# Designing a minibinder for a thaumatin-like protein

The target, a thaumatin-like protein from Agaricomycetes: MKGVFALAPIAVASTVSARTFTVRNNCAYTARPGLFTDPNVGPTRPDQPTGWEAAPEWTLQGDGNLDYYDVSLVDGFNIPMAITNNVNYPVADCPVDLTATCPGELASAAGCASACFANLDGNQQDSANCCSGSHSTPNTCPPDGVQSYDLFKGACLNSYAYAYDESSGTALWTCDSSLNADYTLTFCP

The 65-residue starting binder: MIRIRVLQPVVKNDDGDPLVIIEINLVEDEGEKIVPGLENDDKVQELDDEEYEEMKKIYEKIKKR

The two are predicted to dock like this:
Amino acid sequence: MKGVFALAPIAVASTVSARTFTVRNNCAYTARPGLFTDPNVGPTRPDQPTGWEAAPEWTLQGDGNLDYYDVSLVDGFNIPMAITNNVNYPVADCPVDLTATCPGELASAAGCASACFANLDGNQQDSANCCSGSHSTPNTCPPDGVQSYDLFKGACLNSYAYAYDESSGTALWTCDSSLNADYTLTFCP
Amino acid sequence: MIRIRVLQPVVKNDDGDPLVIIEINLVEDEGEKIVPGLENDDKVQELDDEEYEEMKKIYEKIKKR
Repeated sequence: MKGVFALAPIAVASTVSARTFTVRNNCAYTARPGLFTDPNVGPTRPDQPTGWEAAPEWTLQGDGNLDYYDVSLVDGFNIPMAITNNVNYPVADCPVDLTATCPGELASAAGCASACFANLDGNQQDSANCCSGSHSTPNTCPPDGVQSYDLFKGACLNSYAYAYDESSGTALWTCDSSLNADYTLTFCP
Repeated sequence: MIRIRVLQPVVKNDDGDPLVIIEINLVEDEGEKIVPGLENDDKVQELDDEEYEEMKKIYEKIKKR
């Protein structure tokens, strides 16, 4: 039972193959994504080139039995996007072109900055827009004080619109890790 | 176990291509690995060395907040 038994292992109920994270670009233009890991919770990035063939560094996050996925507008918007899965779990997305409705004070050739990134209050070190300084906890940084929140959250309900937006229940998404979900990031979904 | 976060630093390269940060962290407790996949790969380009260093600086700044 050489190859046949090894091709159908029952021992793990999981596959022997890795899970897949796919990038798909449905835009008319080229997108340039880079892969990063959190250097504060794991080893430094490997010497390998950036991009899709680089193995991600691992870290301990969450409660150990959940995958987490999100799209963040905390710094702003540049491309409509969605993170989908193959196990019928919720979609994390910002599927509309926010640059079309971007106020001039947030607009640039590169996209629509958040109020934090645009430095609208002039002091990013102590800012309700950035949730920094005296605003560095959820209780001291409510969304009502974030100047871009209504614009970004109104257009993209299923994305982070400011730093503590997990409290909305619509920014940070979870999936049971035991399902071995595959994820796809689609630009211009 | 996977954690995926996609960040949009409002940056384009000289050709006008938008740059995107994909943060992926894996917990390797059962031999799990992620395999990057690409579709429509003629419109998805990896960061060059200069773009990577720029985005790394931005990513580190974002993570401090």

Three binder strands pair with target backbone around Asp70, Gly34 and Phe21. One binder loop reaches toward target Ala110, another follows target Asn25 to Pro33, and a helix passes target Phe36 and Asp75.

All structures and binding outcomes here are computed, and none has been measured. Each mutant of the binder is made from, and compared with, the best design so far; its mutations carry forward only if predicted binding improves.

## The first strand and the loop beside target Asn25

Predicted affinity after V6F/E60Y: about unchanged. Binder Phe6 keeps valine's backbone hydrogen bonds and its contact with target Met81, but trades target Ile83 and Leu185 for Val71 and Phe187. One hydrophobic fit seems to replace another. In the helix, binder Tyr60 reaches target Pro39 without evident benefit.

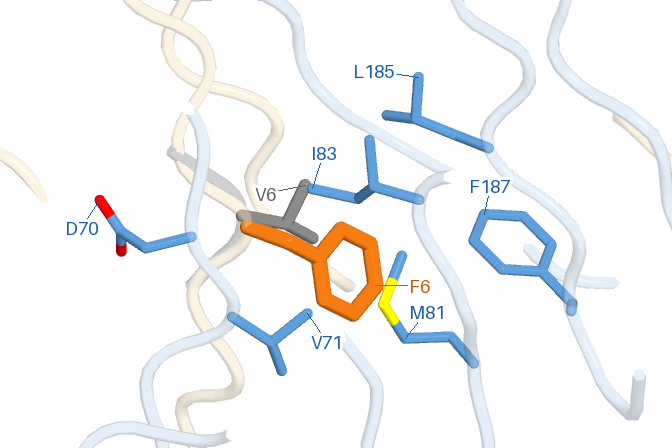
V6F near target Met81, Ile83 and Phe187, with the old side chain gray, the new one orange and target residues blue. These views use one predicted model apiece and draw its polar contacts as dashes; the text goes by what most predictions agree on, which may be fewer bonds.

According to the structural model, P9I/E39Y/K43E greatly decreases binding. The binder shifts, and its Ile9 meets target Leu35. Binder position 39 loses its salt bridge to target Arg24, and position 43 its hydrogen bonds to target Asn25, Cys27 and Ala31. Losing these polar anchors may unseat the binder, though no mutation is isolated.

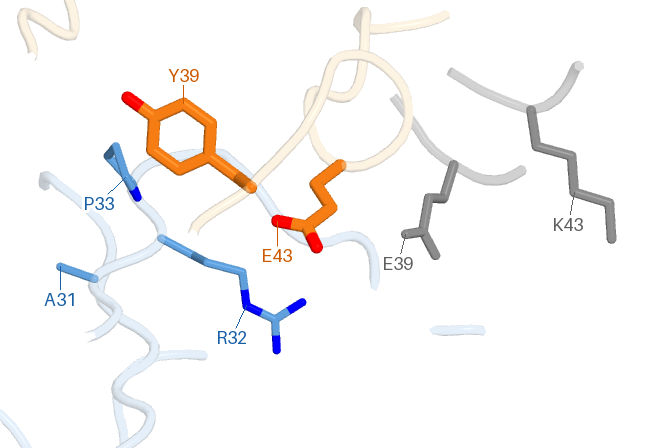
E39Y/K43E near target Ala31, Arg32 and Pro33, with the old binder laid onto the new pose.

The binding outlook for I4N/N13S/K33E is likely strongly negative. Binder Asn4 keeps the strand pairing but gives up isoleucine's contacts with target Phe21, Tyr69 and Tyr183. A polar amide probably suits this aromatic pocket poorly. Binder Ser13 remains peripheral, and new backbone bonds from binder Glu33 do not compensate.

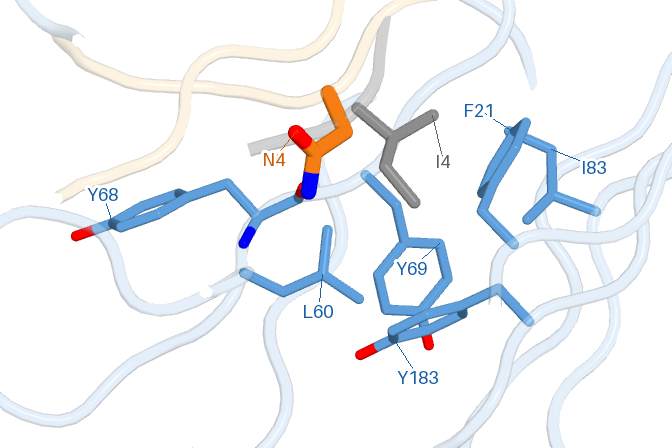
I4N among target Phe21, Tyr69 and Tyr183.

Predicted affinity after D17E/K43R/Y52Q: essentially the same. Binder Glu17 preserves the salt bridge to target Arg32, and binder Arg43 retains lysine's hydrogen bonds while leaning against target Tyr29. Both mutations conserve charge, which may explain the tolerance. Binder Gln52 loses contact with target Phe36 at no apparent net cost.

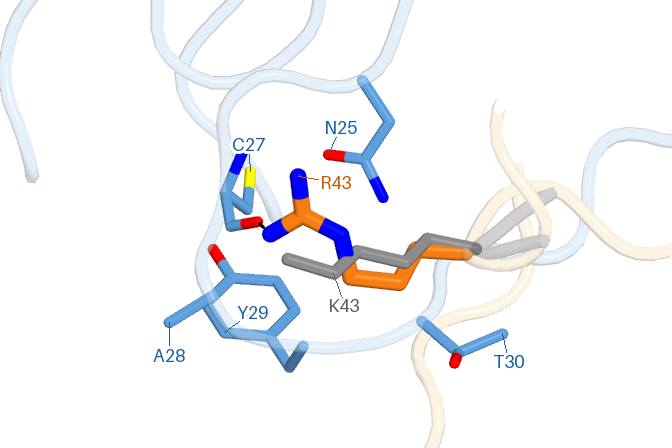
K43R beside target Asn25, Cys27 and Tyr29.

## The second strand and the loop before it

In the structural model, V20E/I22W decreases binding. Binder Glu20 adds a hydrogen bond to target Asn78, but puts a charge beside hydrophobic target Ile79 and Phe187, where shedding water is probably costly. Bulky binder Trp22 exchanges isoleucine's contacts with target Pro33 and Leu35 for Thr22 and Val23.

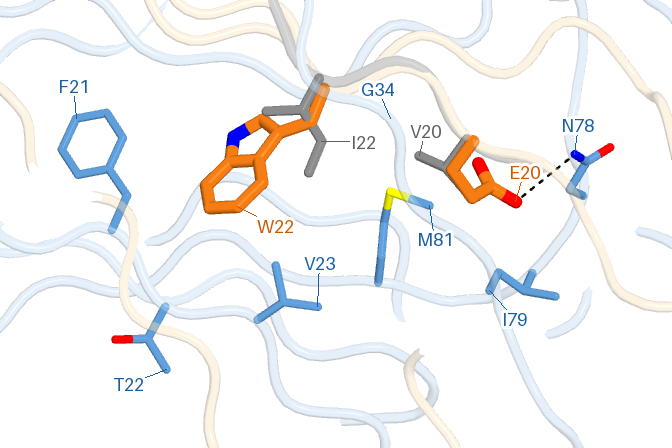
V20E/I22W near target Phe21, Val23, Asn78 and Ile79.

For P9N/I22M/K43I, the binding outlook is likely negative. Binder Asn9 gains a backbone bond to target Asn78, while binder Ile43 loses the bond to target Cys27, which lysine and arginine both make. Binder Met22, like tryptophan, loses target Leu35, suggesting that isoleucine's branched shape fits better here.

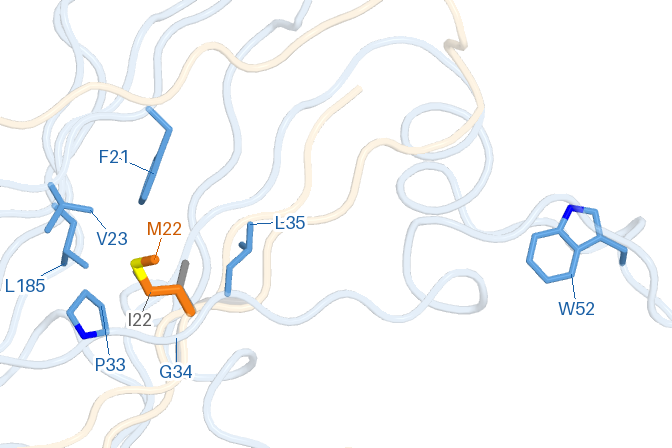
I22M near target Phe21, Pro33, Leu35 and Leu185.

Predicted affinity after V10P/G37T: improved. Binder Pro10 keeps valine's contacts with target Ala110 and Gly111, leaves Gly76, and adds Cys112, Ala113 and Phe117. Binder Gln8 and Pro9 gain backbone bonds to target Phe77 and Asn78, while binder Thr37 still pairs with target Phe21. Proline may stiffen the loop in a fitting shape, and threonine favors strands more than glycine does, so either could contribute. Both mutations carry forward.

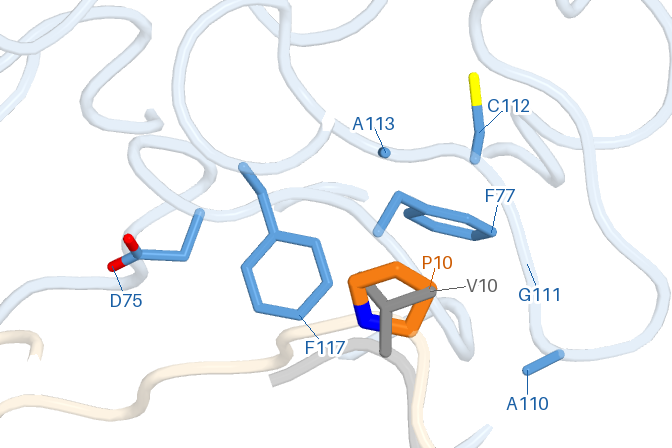
V10P beside target Ala110, Gly111, Cys112, Ala113 and Phe117.

The model indicates that I4M/K12E/L19I weakens binding. Binder Met4 retains the aromatic contacts and adds target Ile83, so its contacts reveal no defect. Binder Glu12 loses lysine's hydrogen bond to the backbone of target Ala109, plausibly because a carboxylate cannot donate one. Binder Ile19 also loses leucine's contact with target Arg32.

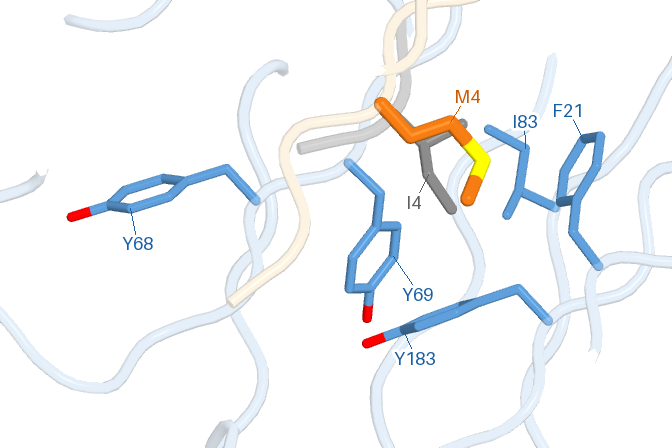
I4M among target Phe21, Tyr69, Ile83 and Tyr183.

The outlook for V20I/V27I binding is likely neutral. Binder Ile20 keeps its strand pairing and its contact with target Phe187, adding others that include target Ile79 and Met81. Binder Ile27 reaches target Gln61. Position 20 apparently accepts a slightly larger hydrophobic group more readily than a charge.

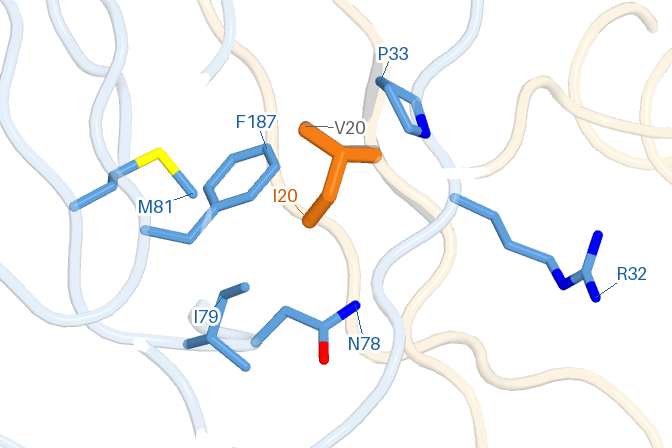
V20I near target Pro33, Ile79, Met81 and Phe187.

## The strands and loops around target Arg32

Predicted affinity after T37K/D41G/Q45K: little changed. Binder Lys37 lies along target Thr20 and Thr22 and keeps its strand pairing. Binder Gly41 loses aspartate's bond to target Asn25, but binder Asn40 gains one, perhaps compensating. Binder Lys45 reproduces glutamine's contacts with target Thr30, Ala31 and Arg32.

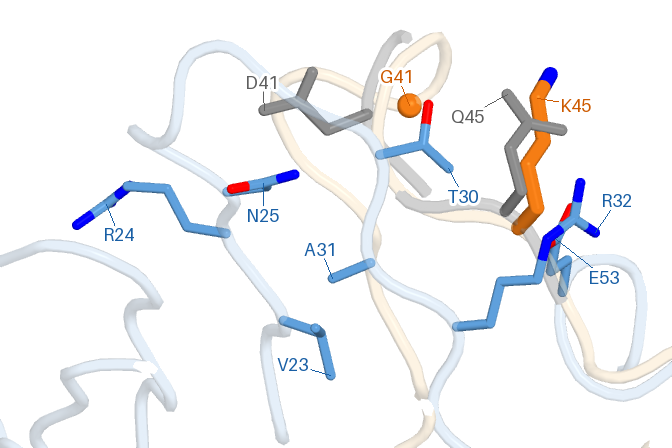
Q45K/D41G near target Asn25, Thr30, Ala31 and Arg32.

According to the model, L7Y/N13Q/L38V reduces binding. Binder Tyr7 stays at the margin, like leucine, and binder Gln13 gains contact with target Arg32. Binder Val38 only grazes target Val23, which leucine rests against, so the shorter side chain may leave a gap.

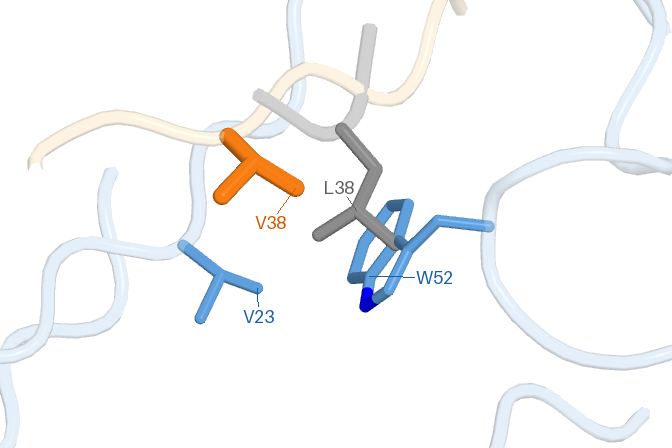
L38V near target Val23 and Trp52, with the old binder laid onto the new pose.

The binding outlook for L19K/I62L is likely much poorer. Binder Leu62 still touches target Asp75, but binder Lys19 loses contact with target Arg32, as isoleucine does. The binder shifts, and its Gln8 loses bonds to target Phe77 and Asn78. Leucine may suit the arginine's hydrocarbon stem, whereas lysine brings a repelling charge.

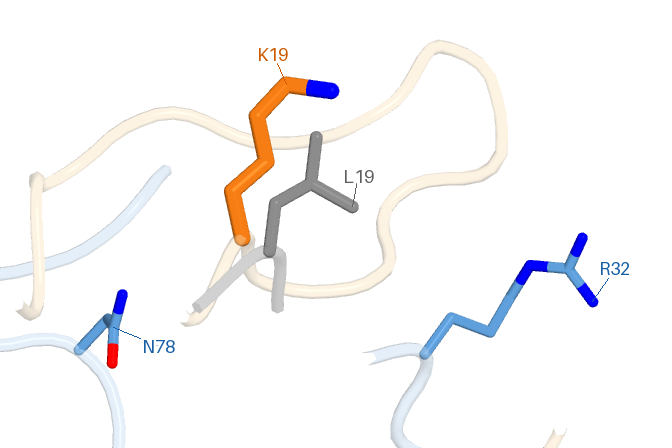
L19K near target Arg32 and Asn78.

Predicted affinity after E23Y/L47H: sharply reduced. Binder Tyr23, like glutamate, makes only glancing contact. Binder His47 keeps target Pro33 and Gly34 but loses leucine's contacts with Arg32 and Phe36. A flat, polar ring probably covers this patch less well.

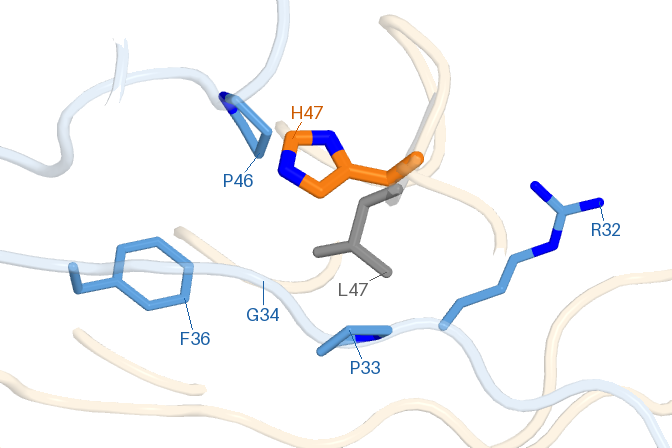
L47H near target Arg32, Pro33, Gly34 and Phe36.

In the model, L26F/Y59H leaves binding largely unaffected. Binder Phe26 reaches target Trp58, where leucine had little contact, and binder His59 takes over tyrosine's contact with target Phe36. An extra aromatic contact at the rim seems to offer little.

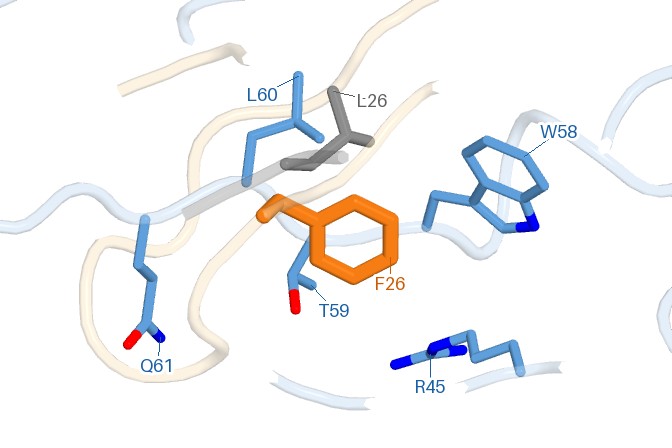
L26F near target Trp58, Leu60 and Gln61.

For E28D/P36V/E46F, the binding outlook is likely positive. Binder Val36 settles against target Phe21 and Leu35, whereas proline hardly engaged the target. Binder Phe46 keeps the backbone bond to target Arg32 and adds contacts with Pro33 and Leu35. Binder Asp28 loses touch with target Thr59, and binder Asp17 loses its salt bridge to target Arg32. Covering more hydrophobic surface plausibly outweighs these losses, though individual contributions are unresolved. All three mutations carry forward.

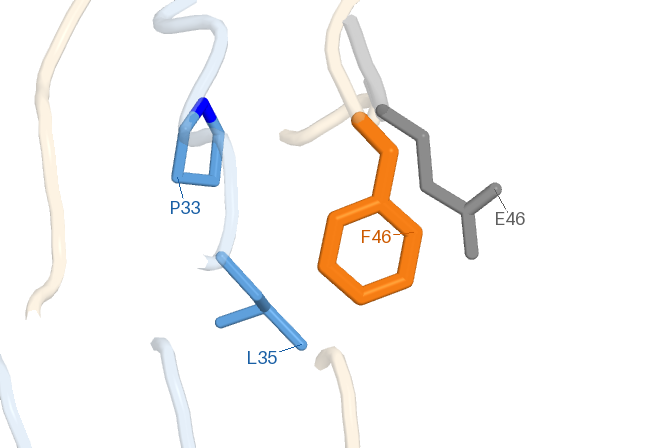
E46F beside target Pro33 and Leu35.

## The binder's termini and the loop beside target Val23

Predicted affinity after I2F/K56L: about the same. Binder Phe2 preserves isoleucine's backbone bonds and its contact with target Arg19, while leaning against target Asp67. Binder Leu56 meets target Phe36 more closely than lysine does. Both additions may be too peripheral to matter.

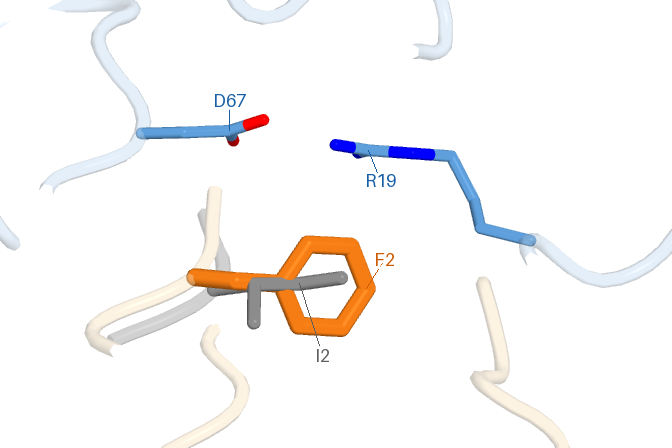
I2F beside target Arg19 and Asp67.

According to the structural model, V44F/R65M decreases binding. Binder Phe44 keeps valine's contacts and adds target Arg24 and Phe187. Binder Met65 still touches target Cys116 and Cys130, but cannot form arginine's salt bridge to target Asp75. The missing charge, crowding by the ring, or both may be responsible.

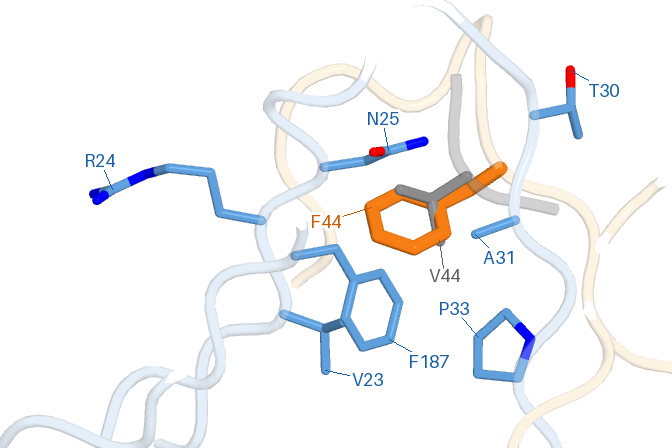
V44F near target Val23, Arg24, Pro33 and Phe187.

## The whole interface

The best design overall carries V10P/E28D/P36V/G37T/E46F. It has a confidently modelled interface and is predicted to bind far better than the starting design.

Its sequence: MIRIRVLQPPVKNDDGDPLVIIEINLVDDEGEKIVVTLENDDKVQFLDDEEYEEMKKIYEKIKKR

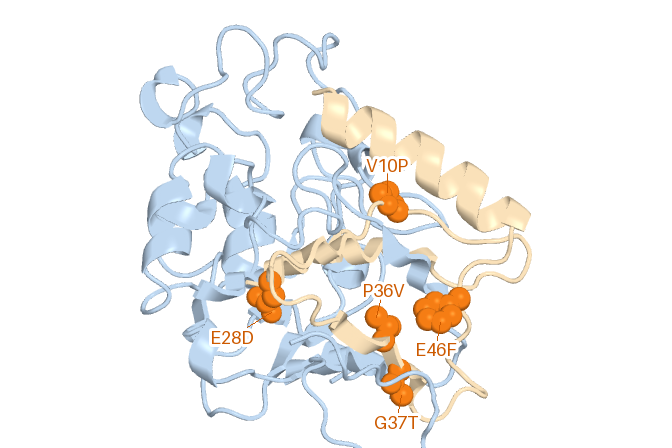
The final complex, with the target pale blue, the binder pale orange and side chains that differ from the start as orange spheres.

The predictions favor paired strands supported by well-fitted hydrophobic side chains, although every comparison involves several mutations. On the binder, that means Ile4 in the target's aromatic pocket, valine or isoleucine at 20, Leu19 against target Arg32, Leu38 against target Val23 and Leu47 against target Phe36. They also favor binder Ile22, Val36 and Phe46 around target Leu35, and binder Pro10 by target Phe117 together with binder Thr37.

The favored polar anchors are binder Lys12 to target Ala109, binder Glu39 to target Arg24, binder Arg65 to target Asp75, and lysine or arginine at binder position 43. The predictions argue against polar side chains at binder positions 4, 20 and 47, positive charge at 19, negative charge at 12 or 43, and extra bulk at 22 or 44.